# Fitting a helical minibinder to a carboxypeptidase regulatory-like domain

This site asks a binder to cover hydrophobic side chains while accommodating the acidic groups around them. Methionines and a phenylalanine lie exposed on the target's strands, bordered by loops rich in proline, glycine, aspartate and glutamate. Burying nonpolar surface is generally favorable, but taking water away from a carboxylate is costly unless a polar partner replaces it.

The target is a carboxypeptidase regulatory-like domain-containing protein from Pirellulaceae, possibly a single domain of it. All structures and binding outcomes described here come from computation rather than measurement.

Target sequence: MTGVVTKDGEPLGSVMVFFMPDPEKGNDGSMSRATTDSEGRYSLVFTGDGSTPGAVVGWHCVTVEDIASENFRGAGRPPEPRVGGVYMDPSHTPLKVEVVDGEQTIDLEVVGK

Starting binder sequence: QFFHLNEKREKAAEKFLKRYLNKHRKAIRRRVKRRRGLSDDDDDDEEVDREVDRIIDNNIRELKRYWRERRQ

Computed backbone of the complex, before any changes:
């Protein structure tokens, strides 16, 4: 399960995504995660072992966290986050996706600040 | 300030996940009971509640593992 993360139509590199199963929609499986490359591409692995590709079938809430500051080494304060706080909270994220059986591409768009 | 920023992000992510899972605890509990073949009438099954706690704790542990790996 792969895809691209964009913000306002532009690829968003160095973000962490979590696909969190939505129990209210009958999905209580394991979480999956990925980090985007410089072109905004990601490929999910299950969070528990960090190496098994994919995600459970069913609905997920998706969170996006800007992790570019983990590599910040300049003087002064780190850069401002590129992703608004609503995307980091699974209770409020607008990103809802359904994972289906088979090969799938899910592109994610972050809007605003 | 660099280490404080990462620590704050880790604490915030953990808080959000705990709140999310606890908000949906009843839905998780229903799924556990269904997998065990129990009816809704078996509301006081302590073993079910321990499994729900394990599911929640495992998700938190998985998130903490991610943050530990990122610090390396």
């Amino acid at each position: 399960m792969t895809g691209v993360v964009t913000k306002d139509g532009e690829p968003l590199g160095s973000v962490m995504v979590f696909f969190m199963p939505d129990p209210e929609k009958g999905n209580d499986g394991s979480m999956s995660r990925a980090t985007t490359d410089s072109e905004g591409r990601y490929s999910l692995v299950f969070t528990g072992d960090g190496s098994t590709p994919g995600a459970v079938v069913g609905w997920h809430c998706v969170t996006v966290e800007d992790i570019a500051s983990e590599n910040f080494r300049g003087a002064g304060r780190p850069p401002e986050p590129r992703v608004g706080g609503v995307y980091m909270d699974p209770s409020h994220t607008p990103l809802k996706v359904e994972v289906v059986d088979g090969e799938q591409t899910i592109d994610l768009e972050v809007v605003g600040k | 300030q660099f280490f404080h920023l990462n620590e704050k992000r880790e604490k915030a992510a953990e808080k959000f996940l705990k709140r999310y899972l606890n908000k949906h605890r009843k839905a998780i509990r229903r799924r556990v009971k269904r997998r065990r073949g129990l009816s809704d009438d078996d509301d006081d099954d302590e073993e079910v509640d321990r499994e729900v706690d394990r599911i929640i704790d495992n998700n938190i542990r998985e998130l903490k593992r991610y943050w530990r790996e990122r610090r390396q």

The binder has 72 residues and meets the target with two helices. Each variant is made from, and compared with, the parent sequence, meaning the best design so far.

## The second helix near the target's Thr47 and Gly48

The first variant changes binder Glu62 to Ser, and computed binding stays about level. Glu62, on the second helix, rests against Thr47 and Gly48 in a target loop. The shorter serine keeps only the contact with target Thr47, which suggests that neither the glutamate's reach nor its negative charge contributes much. The parent sequence keeps Glu62.

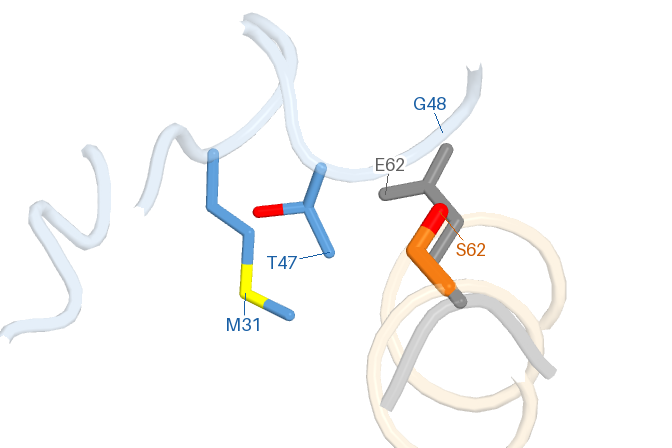
Binder Glu62 to Ser, with the old side chain in gray, the new one in orange, and target Met31, Thr47 and Gly48 in blue. Throughout, dashed lines are the polar contacts of just the one model drawn; some don't hold up in repeat predictions, and the text doesn't count them.

## The first helix along the target's Met20 and adjoining loop

With binder Leu17 to Ile and Ala27 to Ser together, predicted affinity is lower. In the parent sequence, Leu17 lies against target Met20 and Met31, and Ala27 against target Pro23 and Glu24. The variant cannot be placed reliably, so its contacts are unknown. Isoleucine branches close to the backbone and serine is polar, and both favor helices less than the residues they replace. Either could be responsible, and neither is kept.

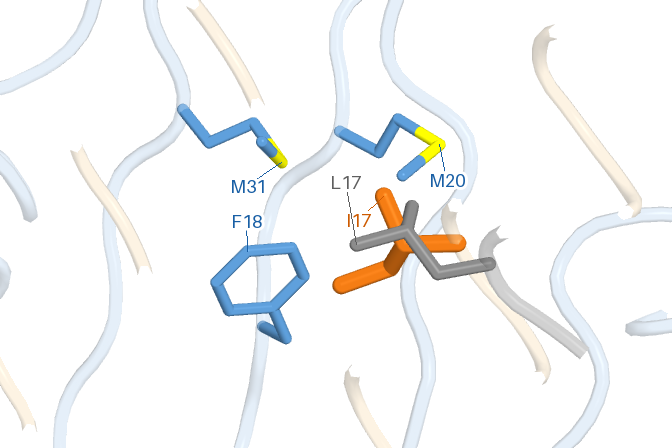
Binder Leu17 to Ile, shown with target Phe18, Met20 and Met31.

Changing binder Tyr20 to Ala and Arg70 to His sends computed binding sharply down. Tyr20 hydrogen-bonds to the backbone of target Pro21 and fits against target Pro23, Cys61 and Pro90. Binder Arg70, on the second helix, forms a salt bridge with target Glu70. No dependable bound structure emerges, but alanine cannot fill a ring's space, and histidine is shorter than arginine and mostly neutral. Both losses may contribute, and the parent sequence stands.

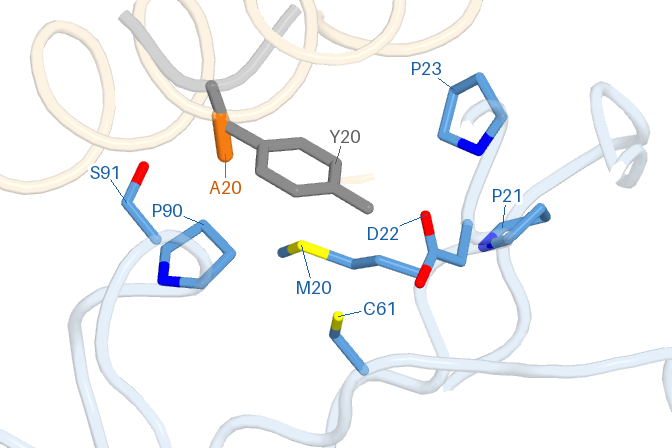
Binder Tyr20 to Ala, with the variant laid onto the earlier design's pose, near target Pro21, Pro23, Cys61 and Pro90.

## Aromatic side chains over the target's strands and Pro90

Binder Trp67 to Tyr is expected to give a much stronger binder. The tryptophan, on the second helix, leans against Glu65 in a target strand. Tyrosine instead hydrogen-bonds to that glutamate and touches target Met16. A phenol seems well suited to this boundary, offering a ring to the methionine and a hydroxyl to the carboxylate. Binder Arg9 also gains contact with target Glu65 and a salt bridge to target Glu70, so some benefit may be indirect. Tyr67 is carried into the parent sequence.

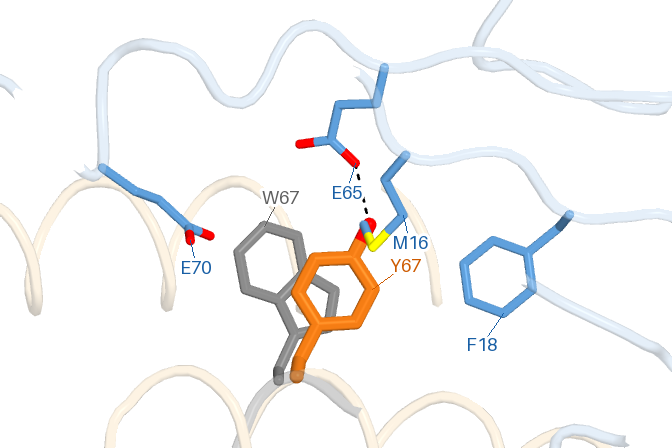
Binder Trp67 to Tyr, shown with target Met16, Phe18, Glu65 and Glu70.

The next variant combines binder Tyr20 to Trp with Tyr66 to Phe, and its predicted affinity is lower. Trp20 adds contacts with target Met20, Asp22 and Ser91 but gives up the hydrogen bond to target Pro21. Phe66 sits against target Met16, Phe18 and Arg33, as the tyrosine does. Elsewhere, binder Arg30 loses its salt bridge to target Glu24. Touching more residues evidently guarantees nothing, although the cost cannot be assigned to either change. Both are dropped.

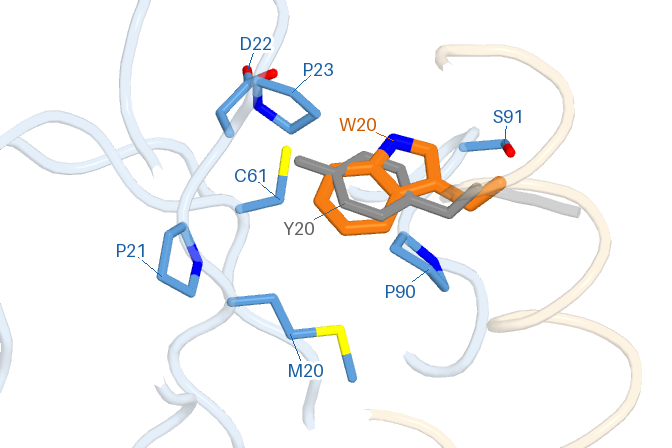
Binder Tyr20 to Trp, among target Met20, Pro21, Asp22, Pro23, Cys61, Pro90 and Ser91.

After binder Phe16 to Ala alone, computed binding goes down. The phenyl ring, on the first helix, covers target Met88, Asp89 and Pro90, whereas alanine only grazes the latter two. The salt bridge from binder Arg30 to target Glu24 also disappears. Leaving this patch uncovered is the likely cost, and Phe16 stays.

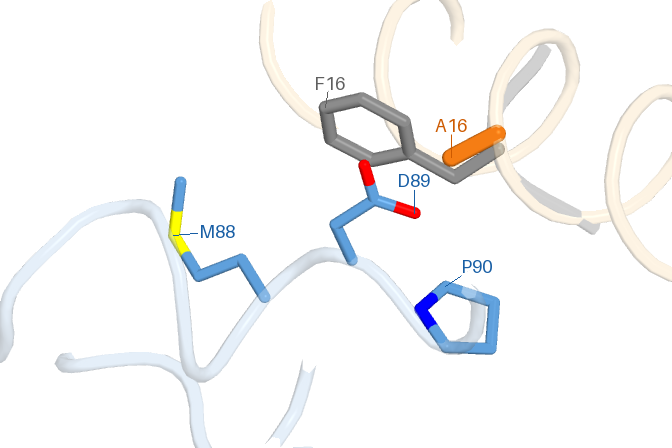
Binder Phe16 to Ala, opposite target Met88, Asp89 and Pro90.

## The target's acidic loop and the strand before it

Predicted affinity is higher for the variant that pairs binder His24 to Lys with Ile55 to Tyr. His24 touches target Pro23 and Glu24 and hydrogen-bonds to the latter. Lysine keeps that packing and forms salt bridges with target Asp22 and Glu24, a plausible advantage of a full positive charge beside an acidic loop.

Binder Ile55 has no persistent contact with the target, while Tyr55 reaches target Asp28 and hydrogen-bonds to the backbone there and at Gly29. Binder Arg30 loses its bridge to target Glu24, and binder Asn59 eases away from target Met31. Either change or both could supply the gain, and both join Tyr67 in the parent sequence.

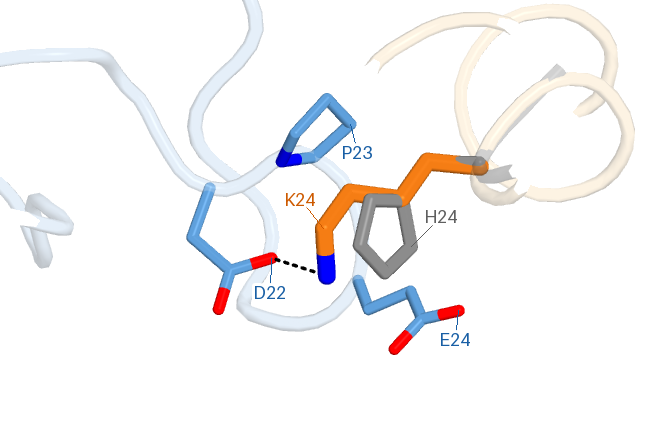
Binder His24 to Lys, beside target Asp22, Pro23 and Glu24.

Binder Leu63 to Tyr is expected to make a far weaker binder. Leucine sits on target Phe18, and tyrosine extends to target Met20 as well. New contacts appear elsewhere, including a salt bridge from binder Arg70 to target Glu65. However, binder Phe16, Leu17 and Tyr67 lose their packing against target Pro90, Met31 and Phe18, respectively. The longer, rigid side chain may wedge the helices away from the hydrophobic surface. Leu63 is retained.

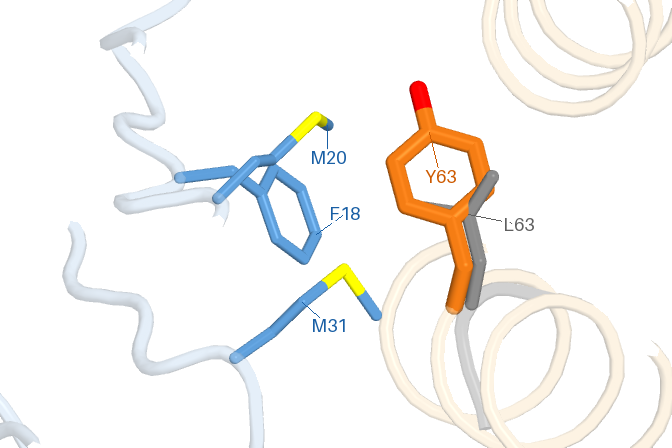
Binder Leu63 to Tyr, over target Phe18, Met20 and Met31.

## The target's Met88 to Pro90 patch

Changing binder Phe16 to Tyr leaves predicted affinity essentially unchanged. Both rings cover target Met88, Asp89 and Pro90, and the added hydroxyl forms no hydrogen bond to the target. The shared ring appears to be what counts, and the parent sequence keeps phenylalanine.

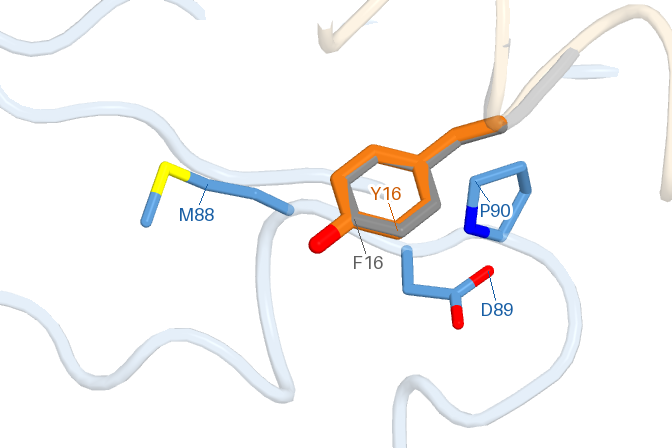
Binder Phe16 to Tyr, shown with target Met88, Asp89 and Pro90.

When binder Phe16 to Leu comes with Arg70 to Lys, computed binding falls steeply. Leucine retains target Asp89 but loses Met88 and Pro90, the nonpolar part of the patch. Lys70 is still positive, yet it merely brushes target Ile67 and Glu70, without arginine's salt bridge. Each seemingly conservative change removes an interaction, so their shares are unresolved. Neither is adopted.

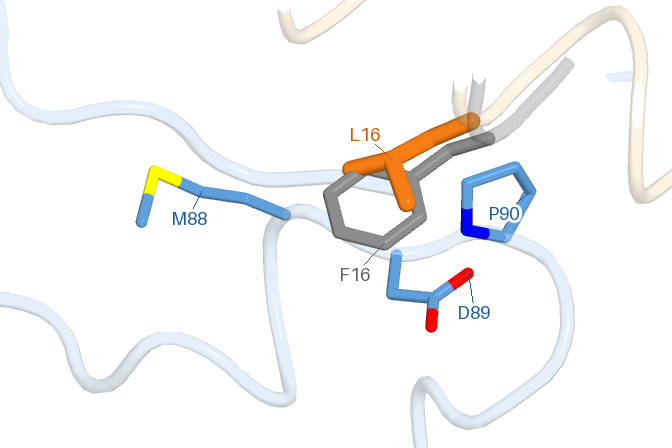
Binder Phe16 to Leu, next to target Met88, Asp89 and Pro90.

A variant with binder Phe16 to Met and Arg31 to Lys is expected to be a weaker binder. Methionine reaches target Asp89 and Pro90 but misses Met88. Lys31 preserves the hydrogen bond to the backbone of target Gly26 and still touches target Asp28, though the salt bridge to it is gone. Binder Tyr67 also slips off target Phe18. Reduced packing and lost charge pairing are both plausible causes, and the parent sequence is unchanged.

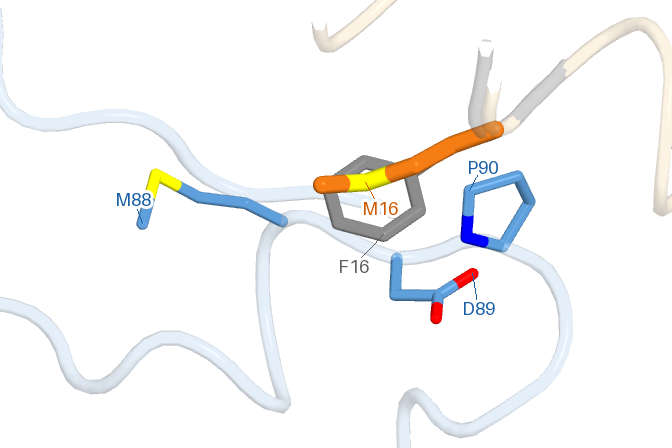
Binder Phe16 to Met, facing target Met88, Asp89 and Pro90.

## Charged side chains near the target's Glu65, Glu70 and Gly48

For binder Arg9 to Trp with Arg70 to His, predicted affinity is much lower. Arg9, on the first helix, forms salt bridges with target Glu65 and Glu70 and a hydrogen bond with target Ser69. Tryptophan offers only packing against target Glu65 and Met88, while His70 makes no lasting contact. Binder Phe16, Leu17 and Tyr55 lose some contacts too. Removing both positive charges from this acidic region probably explains much of the drop, and both arginines stay.

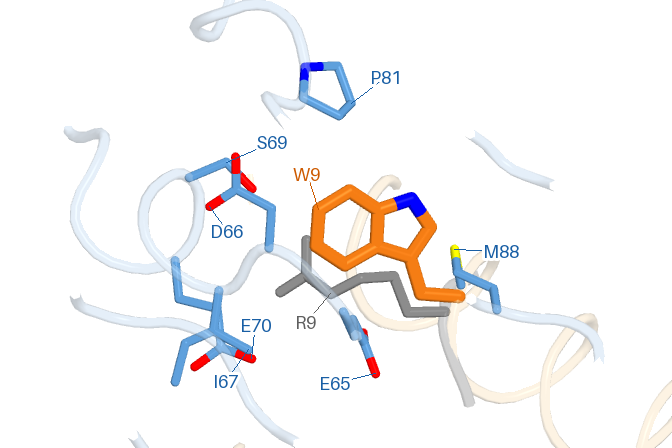
Binder Arg9 to Trp, with nearby target residues including Glu65, Ser69, Glu70 and Met88.

Binder Glu62 to Arg brings computed binding down. In the current parent sequence the glutamate touches target Gly48, and arginine adds target Thr47. Binder Arg9 also gains contact with target Ile67, and binder Tyr66 a hydrogen bond to target Thr35. These added contacts do not explain the decline, and the change is discarded.

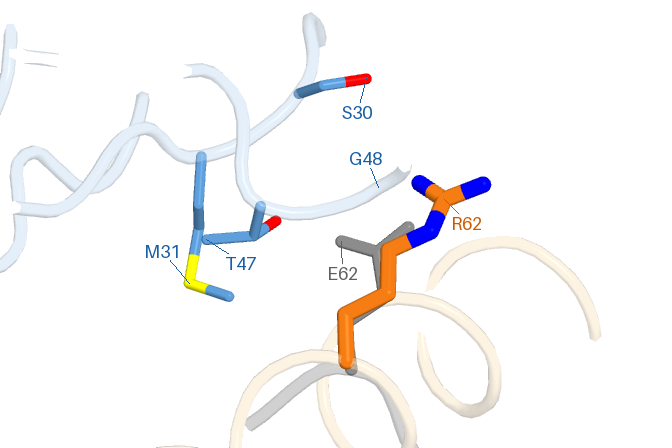
Binder Glu62 to Arg, near target Ser30, Met31, Thr47 and Gly48.

Together, binder Arg9 to Lys and Tyr66 to Phe lower predicted affinity. Lysine keeps the salt bridge to target Glu65 and hydrogen-bonds to the backbone of target Asp66, but loses the links to target Ser69 and Glu70. Phe66 keeps the tyrosine's packing, while binder Tyr55 loses its hydrogen bond to target Asp28. Arginine's broad guanidinium may span this region better than an amine, although the missing hydroxyl at binder position 66 could also matter. Neither change is kept.

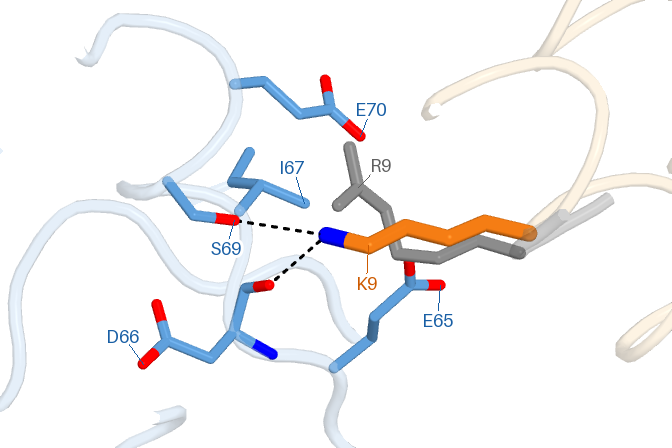
Binder Arg9 to Lys, alongside target Glu65, Asp66, Ile67, Ser69 and Glu70.

## Binder tyrosines facing the target's Cys61 and Phe18

With binder Tyr20 to Phe, computed binding holds roughly steady. The hydrogen bond to target Pro21 vanishes, but the ring stays against target Cys61 and Pro90 and adds target Pro23 and Ser91. The hydroxyl seems dispensable, perhaps because the extra packing compensates. Tyr20 remains in the parent sequence.

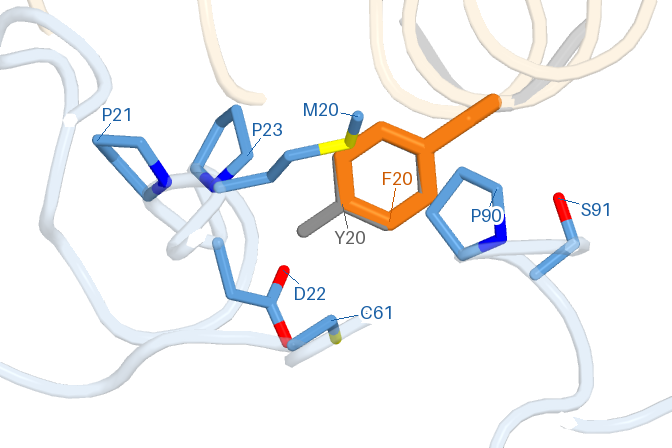
Binder Tyr20 to Phe, among target residues including Pro21, Pro23, Cys61, Pro90 and Ser91.

Combining binder Asn59 to Val with Tyr66 to Gln is expected to yield a weaker binder. Valine settles against target Met31, which asparagine only skims. Gln66 keeps contact with target Phe18 and Arg33 and hydrogen-bonds to target Arg33 and the Thr47 backbone. Binder Glu62 and Leu63 gain contacts as well, but neither Gln66 nor binder Tyr67 now covers target Met16. Exposing that methionine may outweigh the new polar bonds, and valine may also suit the helix poorly. Both changes are left behind.

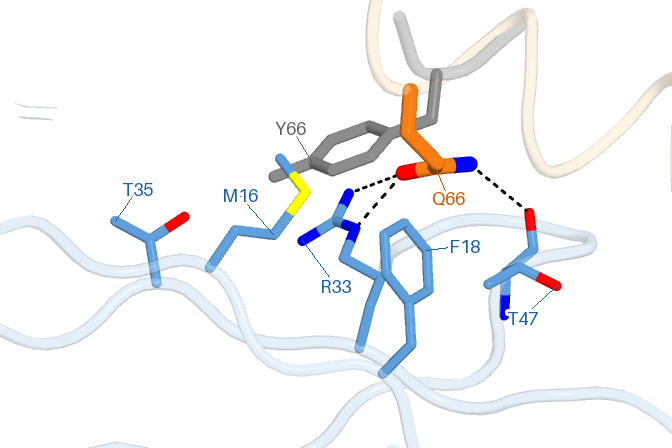
Binder Tyr66 to Gln, shown with target Met16, Phe18, Arg33, Thr35 and Thr47.

## The whole interface

The best design carries His24 to Lys, Ile55 to Tyr and Trp67 to Tyr. Its predicted affinity is far higher than that of the starting binder, and its interface is modelled with confidence.

Final binder sequence: QFFHLNEKREKAAEKFLKRYLNKKRKAIRRRVKRRRGLSDDDDDDEEVDREVDRYIDNNIRELKRYYRERRQ

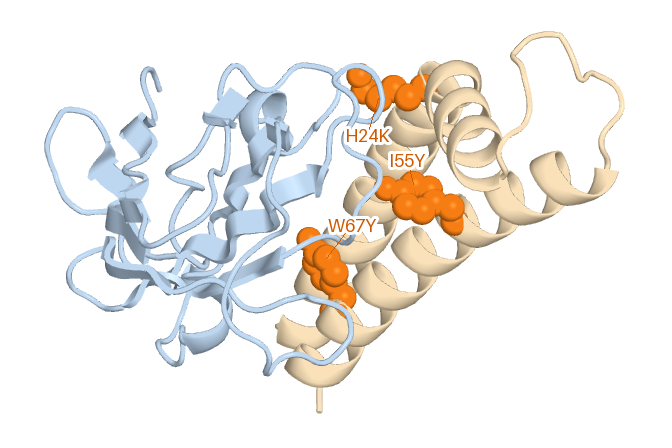
The final complex, with the target in pale blue, the binder in pale orange, and side chains that differ from the start as orange spheres.

The predictions favor closely fitted cover for the target's hydrophobic strands. Binder Leu17 and Leu63 lie over target Phe18, Met20 and Met31, with Tyr66 over target Met16 and Phe18. The clearest single gain is Tyr67, which combines packing with a hydrogen bond to target Glu65. Binder positions 16 and 20 favor a six-membered aromatic ring beside target Pro90, with phenylalanine and tyrosine doing about equally well.

Around this center, the predictions favor positive charges and hydrogen-bond donors. Binder Arg9 and Arg70 serve the region of target Glu65 and Glu70, binder Lys24 meets target Asp22 and Glu24, and binder Arg31 and Tyr55 engage the loop around target Asp28. These preferences, like those at binder positions 17 and 66, rest on paired changes and are less certain individually.

The predictions argue against stripping the rings from binder positions 16 and 20, enlarging Leu63 to tyrosine, placing arginine at position 62, or assuming that lysine can stand in for arginine. They favor preserving the existing hydrophobic fit over adding contacts that disturb it.